# Mutating a minibinder against a Corynebacterium transporter ATPase

The starting design was a 94-residue minibinder that rested two helices against its target, the ATPase component of an ABC-type dipeptide/oligopeptide/nickel transport system from Corynebacterium. All structures and binding effects here were computed, not measured.

Target sequence: MDDVTLSYGSSAAVHVPHLEILPGTLTAVVGASGSGKTTLAKAIGGFDSQQLGVCGTVKRTGTIGFVAQDSFGVLNPLRRVDKQIALTAGSLPAAHQLLSAVKLAPHLHSRYPLQLSGGQRQRAAIAFALGVQPHLLLADEITSALDPIATSEIVYTLRELVAESKKTNNPMSVLFITHDLAAARALCPAVITMHPSETGTGYVAQYEREWQ

Starting design: SSKYMRGKIKYKAAKQSGKYKNHPIFIRLYKIDQQLEPLDNRLTLYNAKAAMAKYFQPEKLAKYQRIIRKIQKQLAPLHKKFMKVFKKFDKVLQ

Predicted starting complex, target first:
């Protein structure tokens, strides 16, 4: 991931004075509902629509992986977990390697999603997204439906995945969009805080390399 | 849908055992499952596309949902056929 600088205007504009997501980093996006977190994520991921104006300098490279909040929205409940991961991973053996990387015990790899806990399903959904070998993983509220223990397991899993990726020629970064400040602080050294603009309507995406 | 899922789980266990591979009812289930597999694969991929489109590409969401509905219409009769044959096979498992 190279330098990313965003600036744009709309009726709900998000101003980004400066933002840089370096390879192998974890960055949280926090703020109130409706504060433009998803709009910012769209711009970072290159998912622009006709309704989004982008002004300024934006540089994006690499493959994007996406993990949705609802794991059943991605994983088919009528199909084995490992066979679904194989669709992105390219083979069943590769799927099993990814499922092990997200700490899903081997006896669970051939189960259906309904046979897994919510946290186990979310780890399987992460493995599905990892199959495209992303340079940036966008994780949108992936812990919001989980209990604190399952949330801690996801946080630990993501930190470990990033650390292991840094040992390769293909480091992975994570953008963690959440309302859960405790999870965000536990996972991400860096933070983007969405707060209201003082000089207009809209929001400012304030990037900080460390939490205050 | 939950009866179908439980039936698929029992069928999977029977398939892994190898015990029923020559049983006529199991062979019927196996043939139905072969018809299901490519549709289930397409459904998984389009569900993932729709999930991304819901959050990031709303202009593409309707297209993906139409494709998903077409796949589900093709799956529905196969699900019914699987369950009819499975009810007979469930008696063999007992």
């Amino acid at each position: 991931m190279d330098d990313v600088t965003l600036s744009y205007g709309s009726s709900a504009a998000v101003h980004v004075p400066h933002l840089e997501i370096l390879p192998g980093t974890l960055t949280a996006v926090v703020g109130a509902s409706g504060s433009g977190k998803t709009t910012l994520a769209k711009a970072i991921g290159g998912f622009d629509s006709q309704q989004l104006g982008v002004c300024g300098t934006v540089k994006r490279t690499g493959t994007i992986g996406f993990v949705a909040q609802d794991s059943f929205g991605v994983l088919n409940p009528l199909r084995r977990v490992d066979k679904q991961i194989a669709l992105t991973a390219g083979s069943l053996p590769a799927a099993h390697q990814l499922l092990s990387a997200v700490k899903l015990a081997p006896h669970l790899h051939s189960r259906y999603p309904l046979q897994l806990s919510g946290g186990q399903r979310q780890r399987a959904a992460i493995a599905f997204a990892l199959g495209v070998q992303p340079h940036l993983l966008l994780a949108d509220e992936i812990t919001s439906a989980l209990d604190p223990i399952a949330t801690s397991e996801i946080v630990y899993t993501l930190r470990e995945l990033v650390a292991e990726s840094k040992k390769t020629n293909n480091p992975m970064s994570v953008l963690f969009i959440t309302h859960d400040l405790a999870a965000a602080r536990a996972l991400c050294p860096a933070v983007i805080t969405m707060h209201p603009s003082e000089t207009g309507t809209g929001y400012v995406a304030q990037y900080e390399r460390e939490w205050q | 849908s939950s009866k179908y899922m439980r039936g698929k789980i029992k069928y999977k266990a029977a398939k892994q055992s190898g015990k029923y591979k020559n049983h006529p009812i199991f062979i019927r289930l196996y043939k139905i499952d072969q018809q299901l597999e490519p549709l289930d694969n397409r459904l998984t991929l389009y569900n993932a596309k729709a999930a991304m489109a819901k959050y990031f590409q709303p202009e593409k969401l309707a297209k993906y949902q139409r494709i998903i509905r077409k796949i589900q219409k093709q799956l529905a009769p196969l699900h019914k056929k699987f369950m009819k044959v499975f009810k007979k096979f469930d008696k063999v498992l007992q």

The binder's first helix lay against target loop residues, including L78 and Y112. Its second helix ran from the target's R79, past Q84, L87 and F128, to a hydrophobic patch around F47 and F66.

## Candidate 1: F56→D

Binder F56, at the end of the second helix, nestled against the target's A41, K42, F47 and F66. Think of its mutation to aspartate as a large predicted downgrade to binding. The binder could no longer be placed confidently, probably because a small, charged group suited this greasy patch poorly.

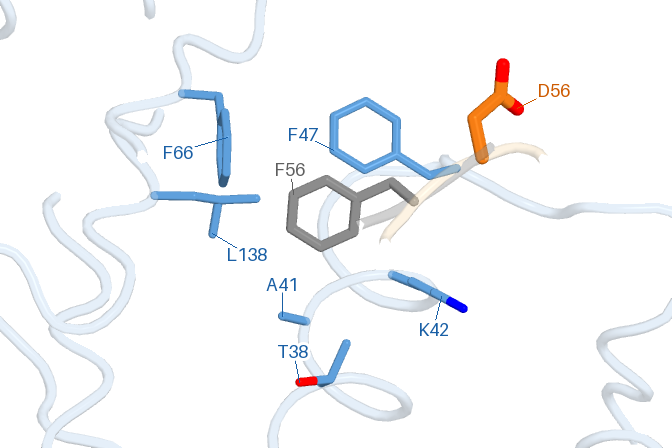
F56→D near target F47 and F66, with the old side chain gray, the new one orange and target residues blue. In every panel, a dashed line is a polar contact in that particular model; only those that persist from model to model count as bonds in the text.

## Candidate 2: F56→L

Leucine next replaced the same ring beside target F47 and F66. Relative to the best design so far, F56→L made the predicted interaction weaker. No reliable pose emerged, suggesting that hydrophobicity alone could not substitute for a broad aromatic face. F56 stayed.

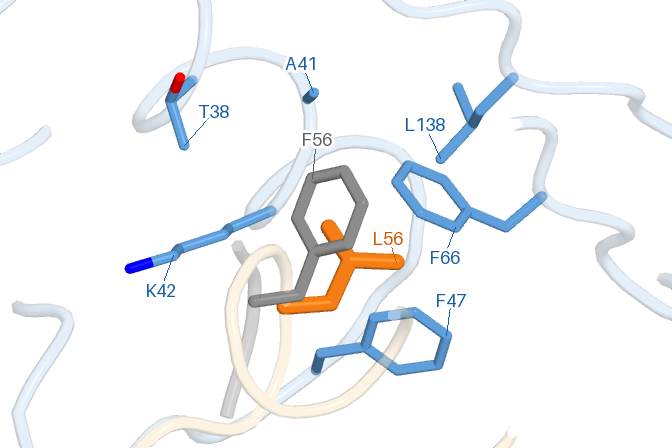
F56→L beside target A41, K42, F47 and F66.

## Candidate 3: Q57→F

Binder Q57, in the loop after the second helix, leaned on target F47. According to the prediction, the Q57→F variant bound far better than the best design so far, and it was carried forward.

F57 itself made no consistent contact in this model. Elsewhere, binder Y55 gained hydrogen bonds with target K42 and D140, and binder K8 met target L78, while binder I9 and T44 lost some packing. The benefit may have come indirectly, from a shift in how the binder sat.

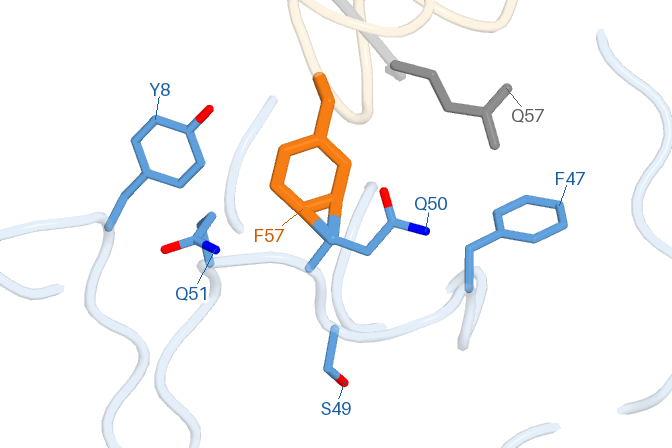
Q57→F with target Y8, F47 and Q50.

## Candidate 4: L36→M

Binder L36, on the second helix, only grazed target R79. Assessed for binding, the L36→M variant was predicted to hold more strongly than the best design so far, and it took over. Methionine brushed R79 just as lightly, so the contacts did not explain the gain.

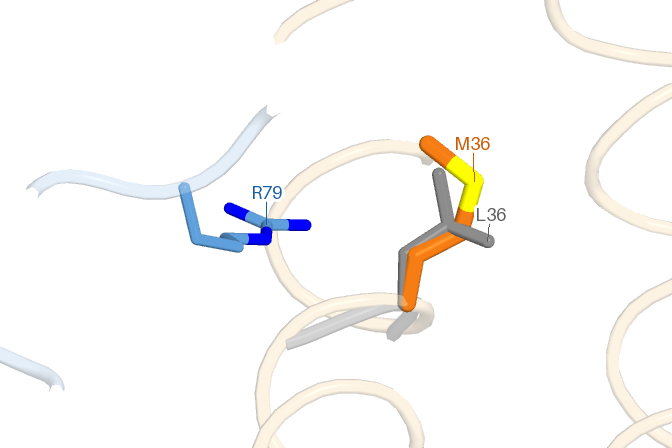
L36→M beside target R79.

## Candidate 5: D40→Q

One turn along, binder D40 lay against target R79 and formed a salt bridge with it. The D40→Q change hurt predicted binding badly and was dropped. Glutamine hydrogen-bonded to target N76 instead, apparently a poor trade for pairing a negative charge with arginine.

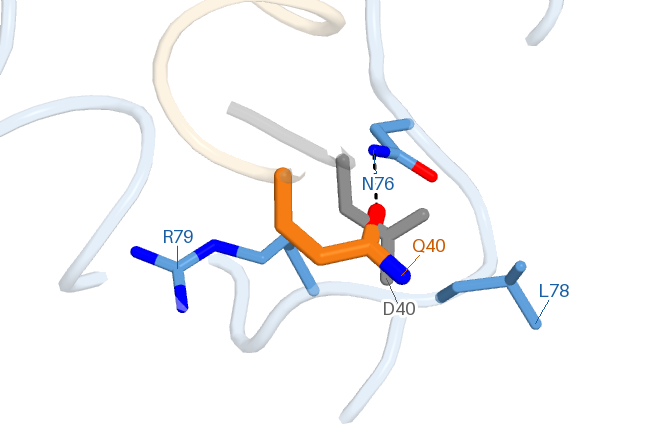
D40→Q with target N76, L78 and R79.

## Candidate 6: T44→S

Midway along the second helix, T44 hydrogen-bonded to target Q84 and touched L87 and F128. T44→S amounted to a major downgrade in computed binding, leaving no dependable pose. Serine keeps the hydroxyl but lacks threonine's methyl group, which may have filled space and oriented the hydrogen bond. T44 was retained.

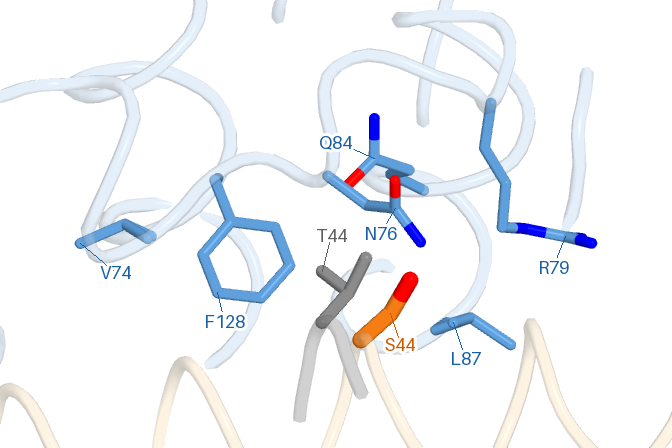
T44→S among target Q84, L87 and F128.

## Candidate 7: F56→L and F57→Q

By now, binder F56 also reached L138 in the target's hydrophobic patch, and binder F57 touched target F47. Relative to the best design so far, mutating them to leucine and glutamine made the modelled interaction much weaker.

Both new residues touched target F47, but L56 missed F66, and binder D33 lost its hold on target R79. The result agreed with the earlier single mutations, which favored phenylalanine at each position. Both rings stayed.

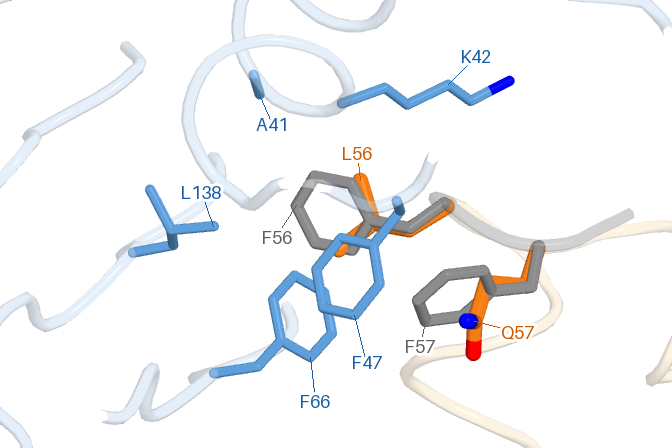
F56→L and F57→Q near target F47, F66 and L138.

## Candidate 8: Y55→R

Binder Y55, late in the second helix, rested on target T38, A41, F66 and D140. According to the prediction, the Y55→R variant bound about as well as the best design so far, and it was not adopted. Arginine kept touching F66, hydrogen-bonded to T38 and formed a salt bridge with D140. These polar gains may have offset the loss of the ring.

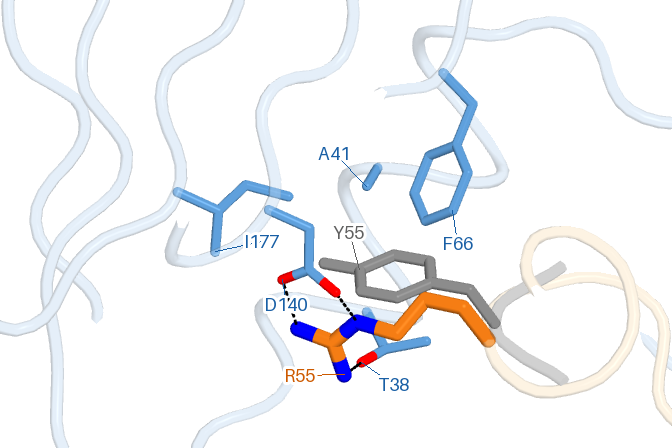
Y55→R with target T38, F66 and D140.

## Candidate 9: D33→Q

Binder D33, on the second helix, held target R79 through a salt bridge and a backbone hydrogen bond. When its binding was computed, the D33→Q variant fell far short of the best design so far. Glutamine found no lasting contact, and binder D40 also lost its salt bridge to R79. D33, which stayed, may have positioned the arginine for its neighbors.

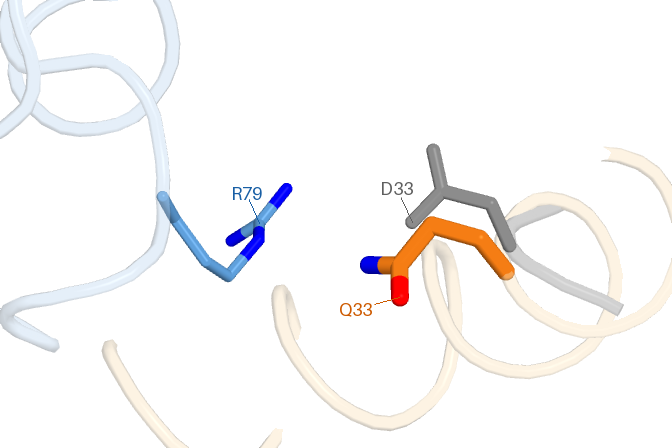
D33→Q beside target R79.

## Candidate 10: L45→F

Binder L45, on the second helix, sat against L87 on a target helix. The L45→F change hurt predicted binding and was left behind. Phenylalanine had no stable contact with the target, perhaps because its larger, rigid ring could not settle where leucine had.

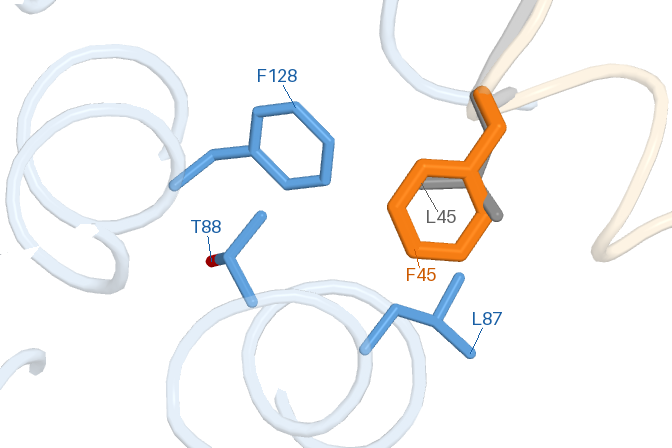
L45→F near target L87, T88 and F128.

## Candidate 11: F56→S

Serine replaced the binder ring that lay among target A41, K42, F47, F66 and L138. Think of F56→S as a steep downgrade to expected binding, with no trustworthy pose. Like aspartate and leucine, serine probably could not cover the patch as phenylalanine did, and F56 remained.

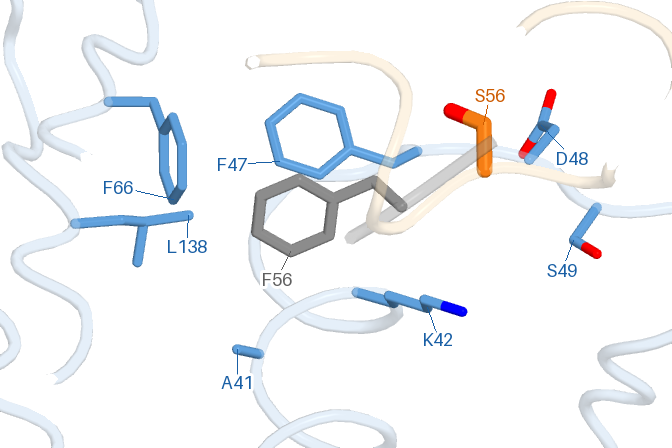
F56→S with target F47, F66 and L138.

## Candidate 12: E37→D

Binder E37, on the second helix, lay along target R79 and made a salt bridge with K83. Relative to the best design so far, E37→D made the predicted interaction far weaker, so glutamate stayed.

The shorter acid paired with R79 instead, while binder D33 lost its bonds to that arginine. Since the charge was unchanged, reach seems to have mattered.

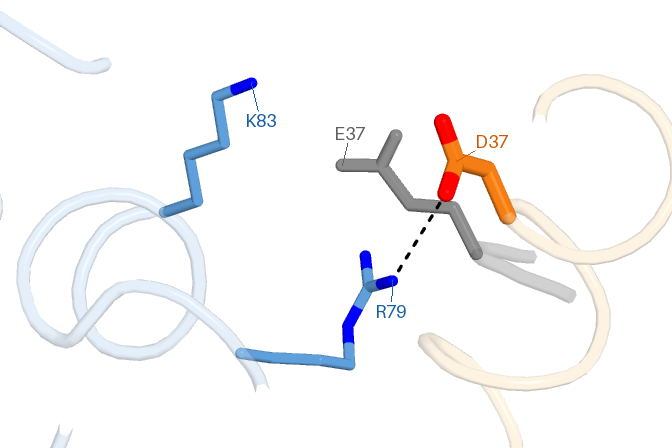
E37→D with target R79 and K83.

## Candidate 13: D33→H

Histidine took the place of binder D33, a salt-bridge partner of target R79. According to the prediction, this variant bound far worse than the best design so far, and it was discarded. H33 made no persistent contact, and binder D40 again lost its salt bridge. Both replacements at position 33 pointed to a need for negative charge.

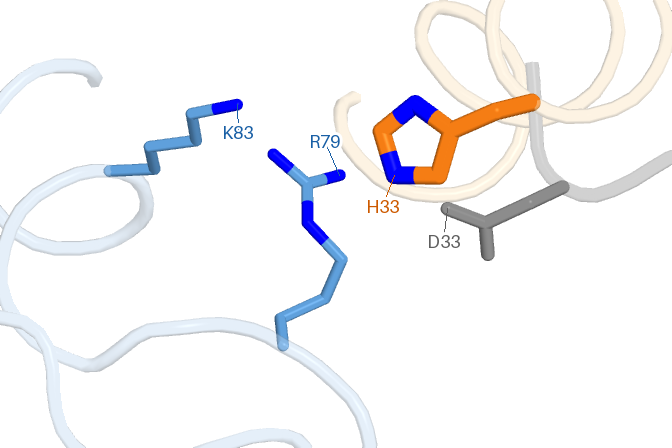
D33→H near target R79 and K83.

## Candidate 14: K12→I and Y55→K

On the first helix, K12 touched target R111 and Y112 and hydrogen-bonded to the backbone of S110. On the second, Y55 contacted target T38, A41, F66 and D140. Assessed for binding, the double mutant was predicted to hold more strongly than the best design so far, and both mutations were kept.

I12 settled against target L78 and Y112, while K55 touched target T38 and formed a salt bridge with D140. Binder Q16 also gained a hydrogen bond to target Q115. Hydrophobic packing and charge pairing could each have helped, but neither mutation was tested alone.

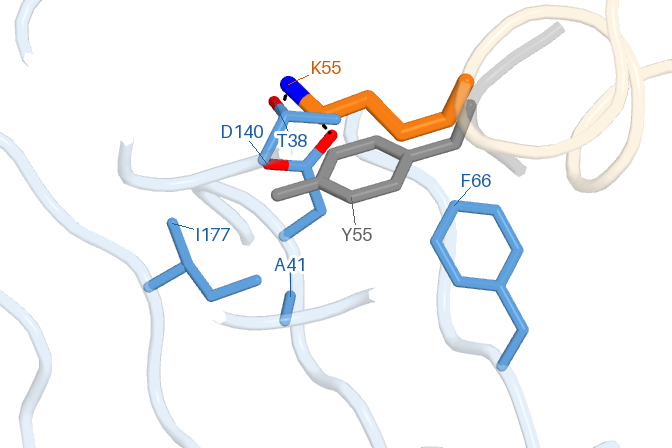
Y55→K with target T38, F66 and D140.

## Candidate 15: M5→V and K55→S

Binder M5, on the first helix, touched target L78, and binder K55 paired with target D140. Together, M5→V and K55→S were roughly neutral for predicted binding, and neither was kept. Valine only skimmed L78, while serine touched target F66 and hydrogen-bonded to D140. Those contacts may have stood in for the salt bridge, though the mutations could also have masked each other.

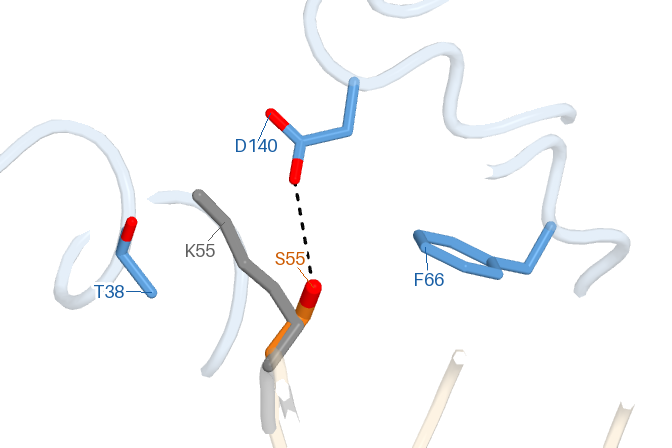
K55→S with target T38, F66 and D140.

## Candidate 16: M5→F and N41→W

Binder M5 rested on target L78, and binder N41, on the second helix, on target L87. Think of M5→F with N41→W as about neutral for modelled binding. F5 reached target P77 as well as L78, and W41 spread across target R79, K83, Q84 and L87. The wider contact brought no clear benefit, for no evident reason, and the pair was not adopted.

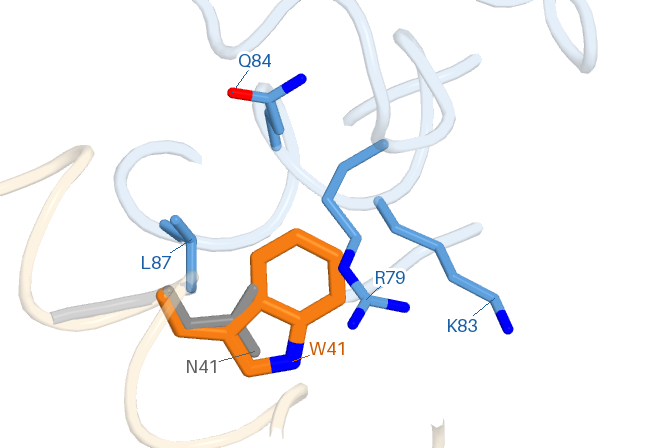
N41→W with target R79, K83, Q84 and L87.

## Candidate 17: D40→L and M52→I

On the second helix, D40 formed a salt bridge with target R79, and M52 lay against target F47, I64 and F66. Relative to the best design so far, the two mutations made the computed interaction much weaker, and they were dropped.

L40 still touched R79 and made a backbone hydrogen bond with it, but the salt bridges from binder positions 33 and 40 vanished. I52 no longer reached I64. Losing the acid was a plausible cause, given D40→Q, but the two effects could not be separated.

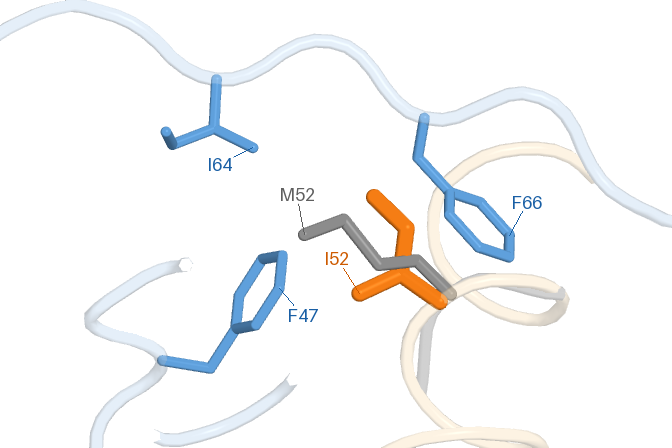
M52→I against target F47, I64 and F66.

## The final design

The best design overall was candidate 14, carrying K12→I, L36→M, Y55→K and Q57→F. It was predicted to bind far better than the start, with a confidently modelled interface.

Final sequence: SSKYMRGKIKYIAAKQSGKYKNHPIFIRLYKIDQQMEPLDNRLTLYNAKAAMAKKFFPEKLAKYQRIIRKIQKQLAPLHKKFMKVFKKFDKVLQ

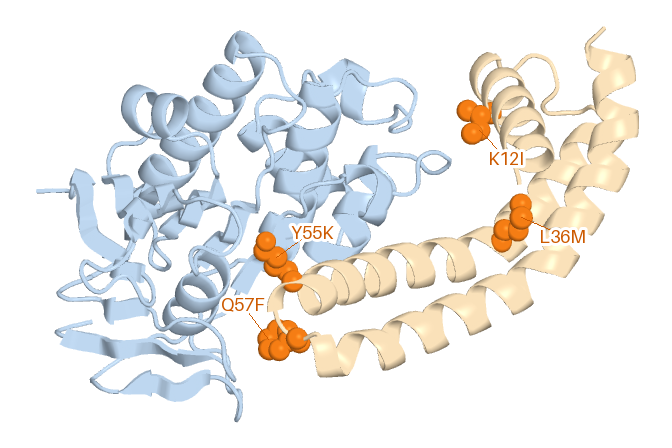
The final complex, with the target pale blue, the binder pale orange and side chains that differ from the start as orange spheres.

## What this target wants from a binder

At the target's F47 and F66 patch, the predictions favored phenylalanine at binder positions 56 and 57, with M52 alongside. Around target R79, they favored a row of acids on the binder: D33, E37 and D40. Between these sites, binder T44 and L45 suited the target surface around Q84 and L87.

Binder position 55 appeared more tolerant, accepting several side chains able to bond with target D140. Lysine there was favored together with isoleucine at 12, facing target L78 and Y112. Methionine at 36 was also preferred, without a clear structural reason.

The predictions argued against shrinking binder F56, removing the charge of D33 or D40, and enlarging L45 to phenylalanine. Even conservative trims were best avoided at E37 and T44, where losing a single carbon sharply weakened predicted binding.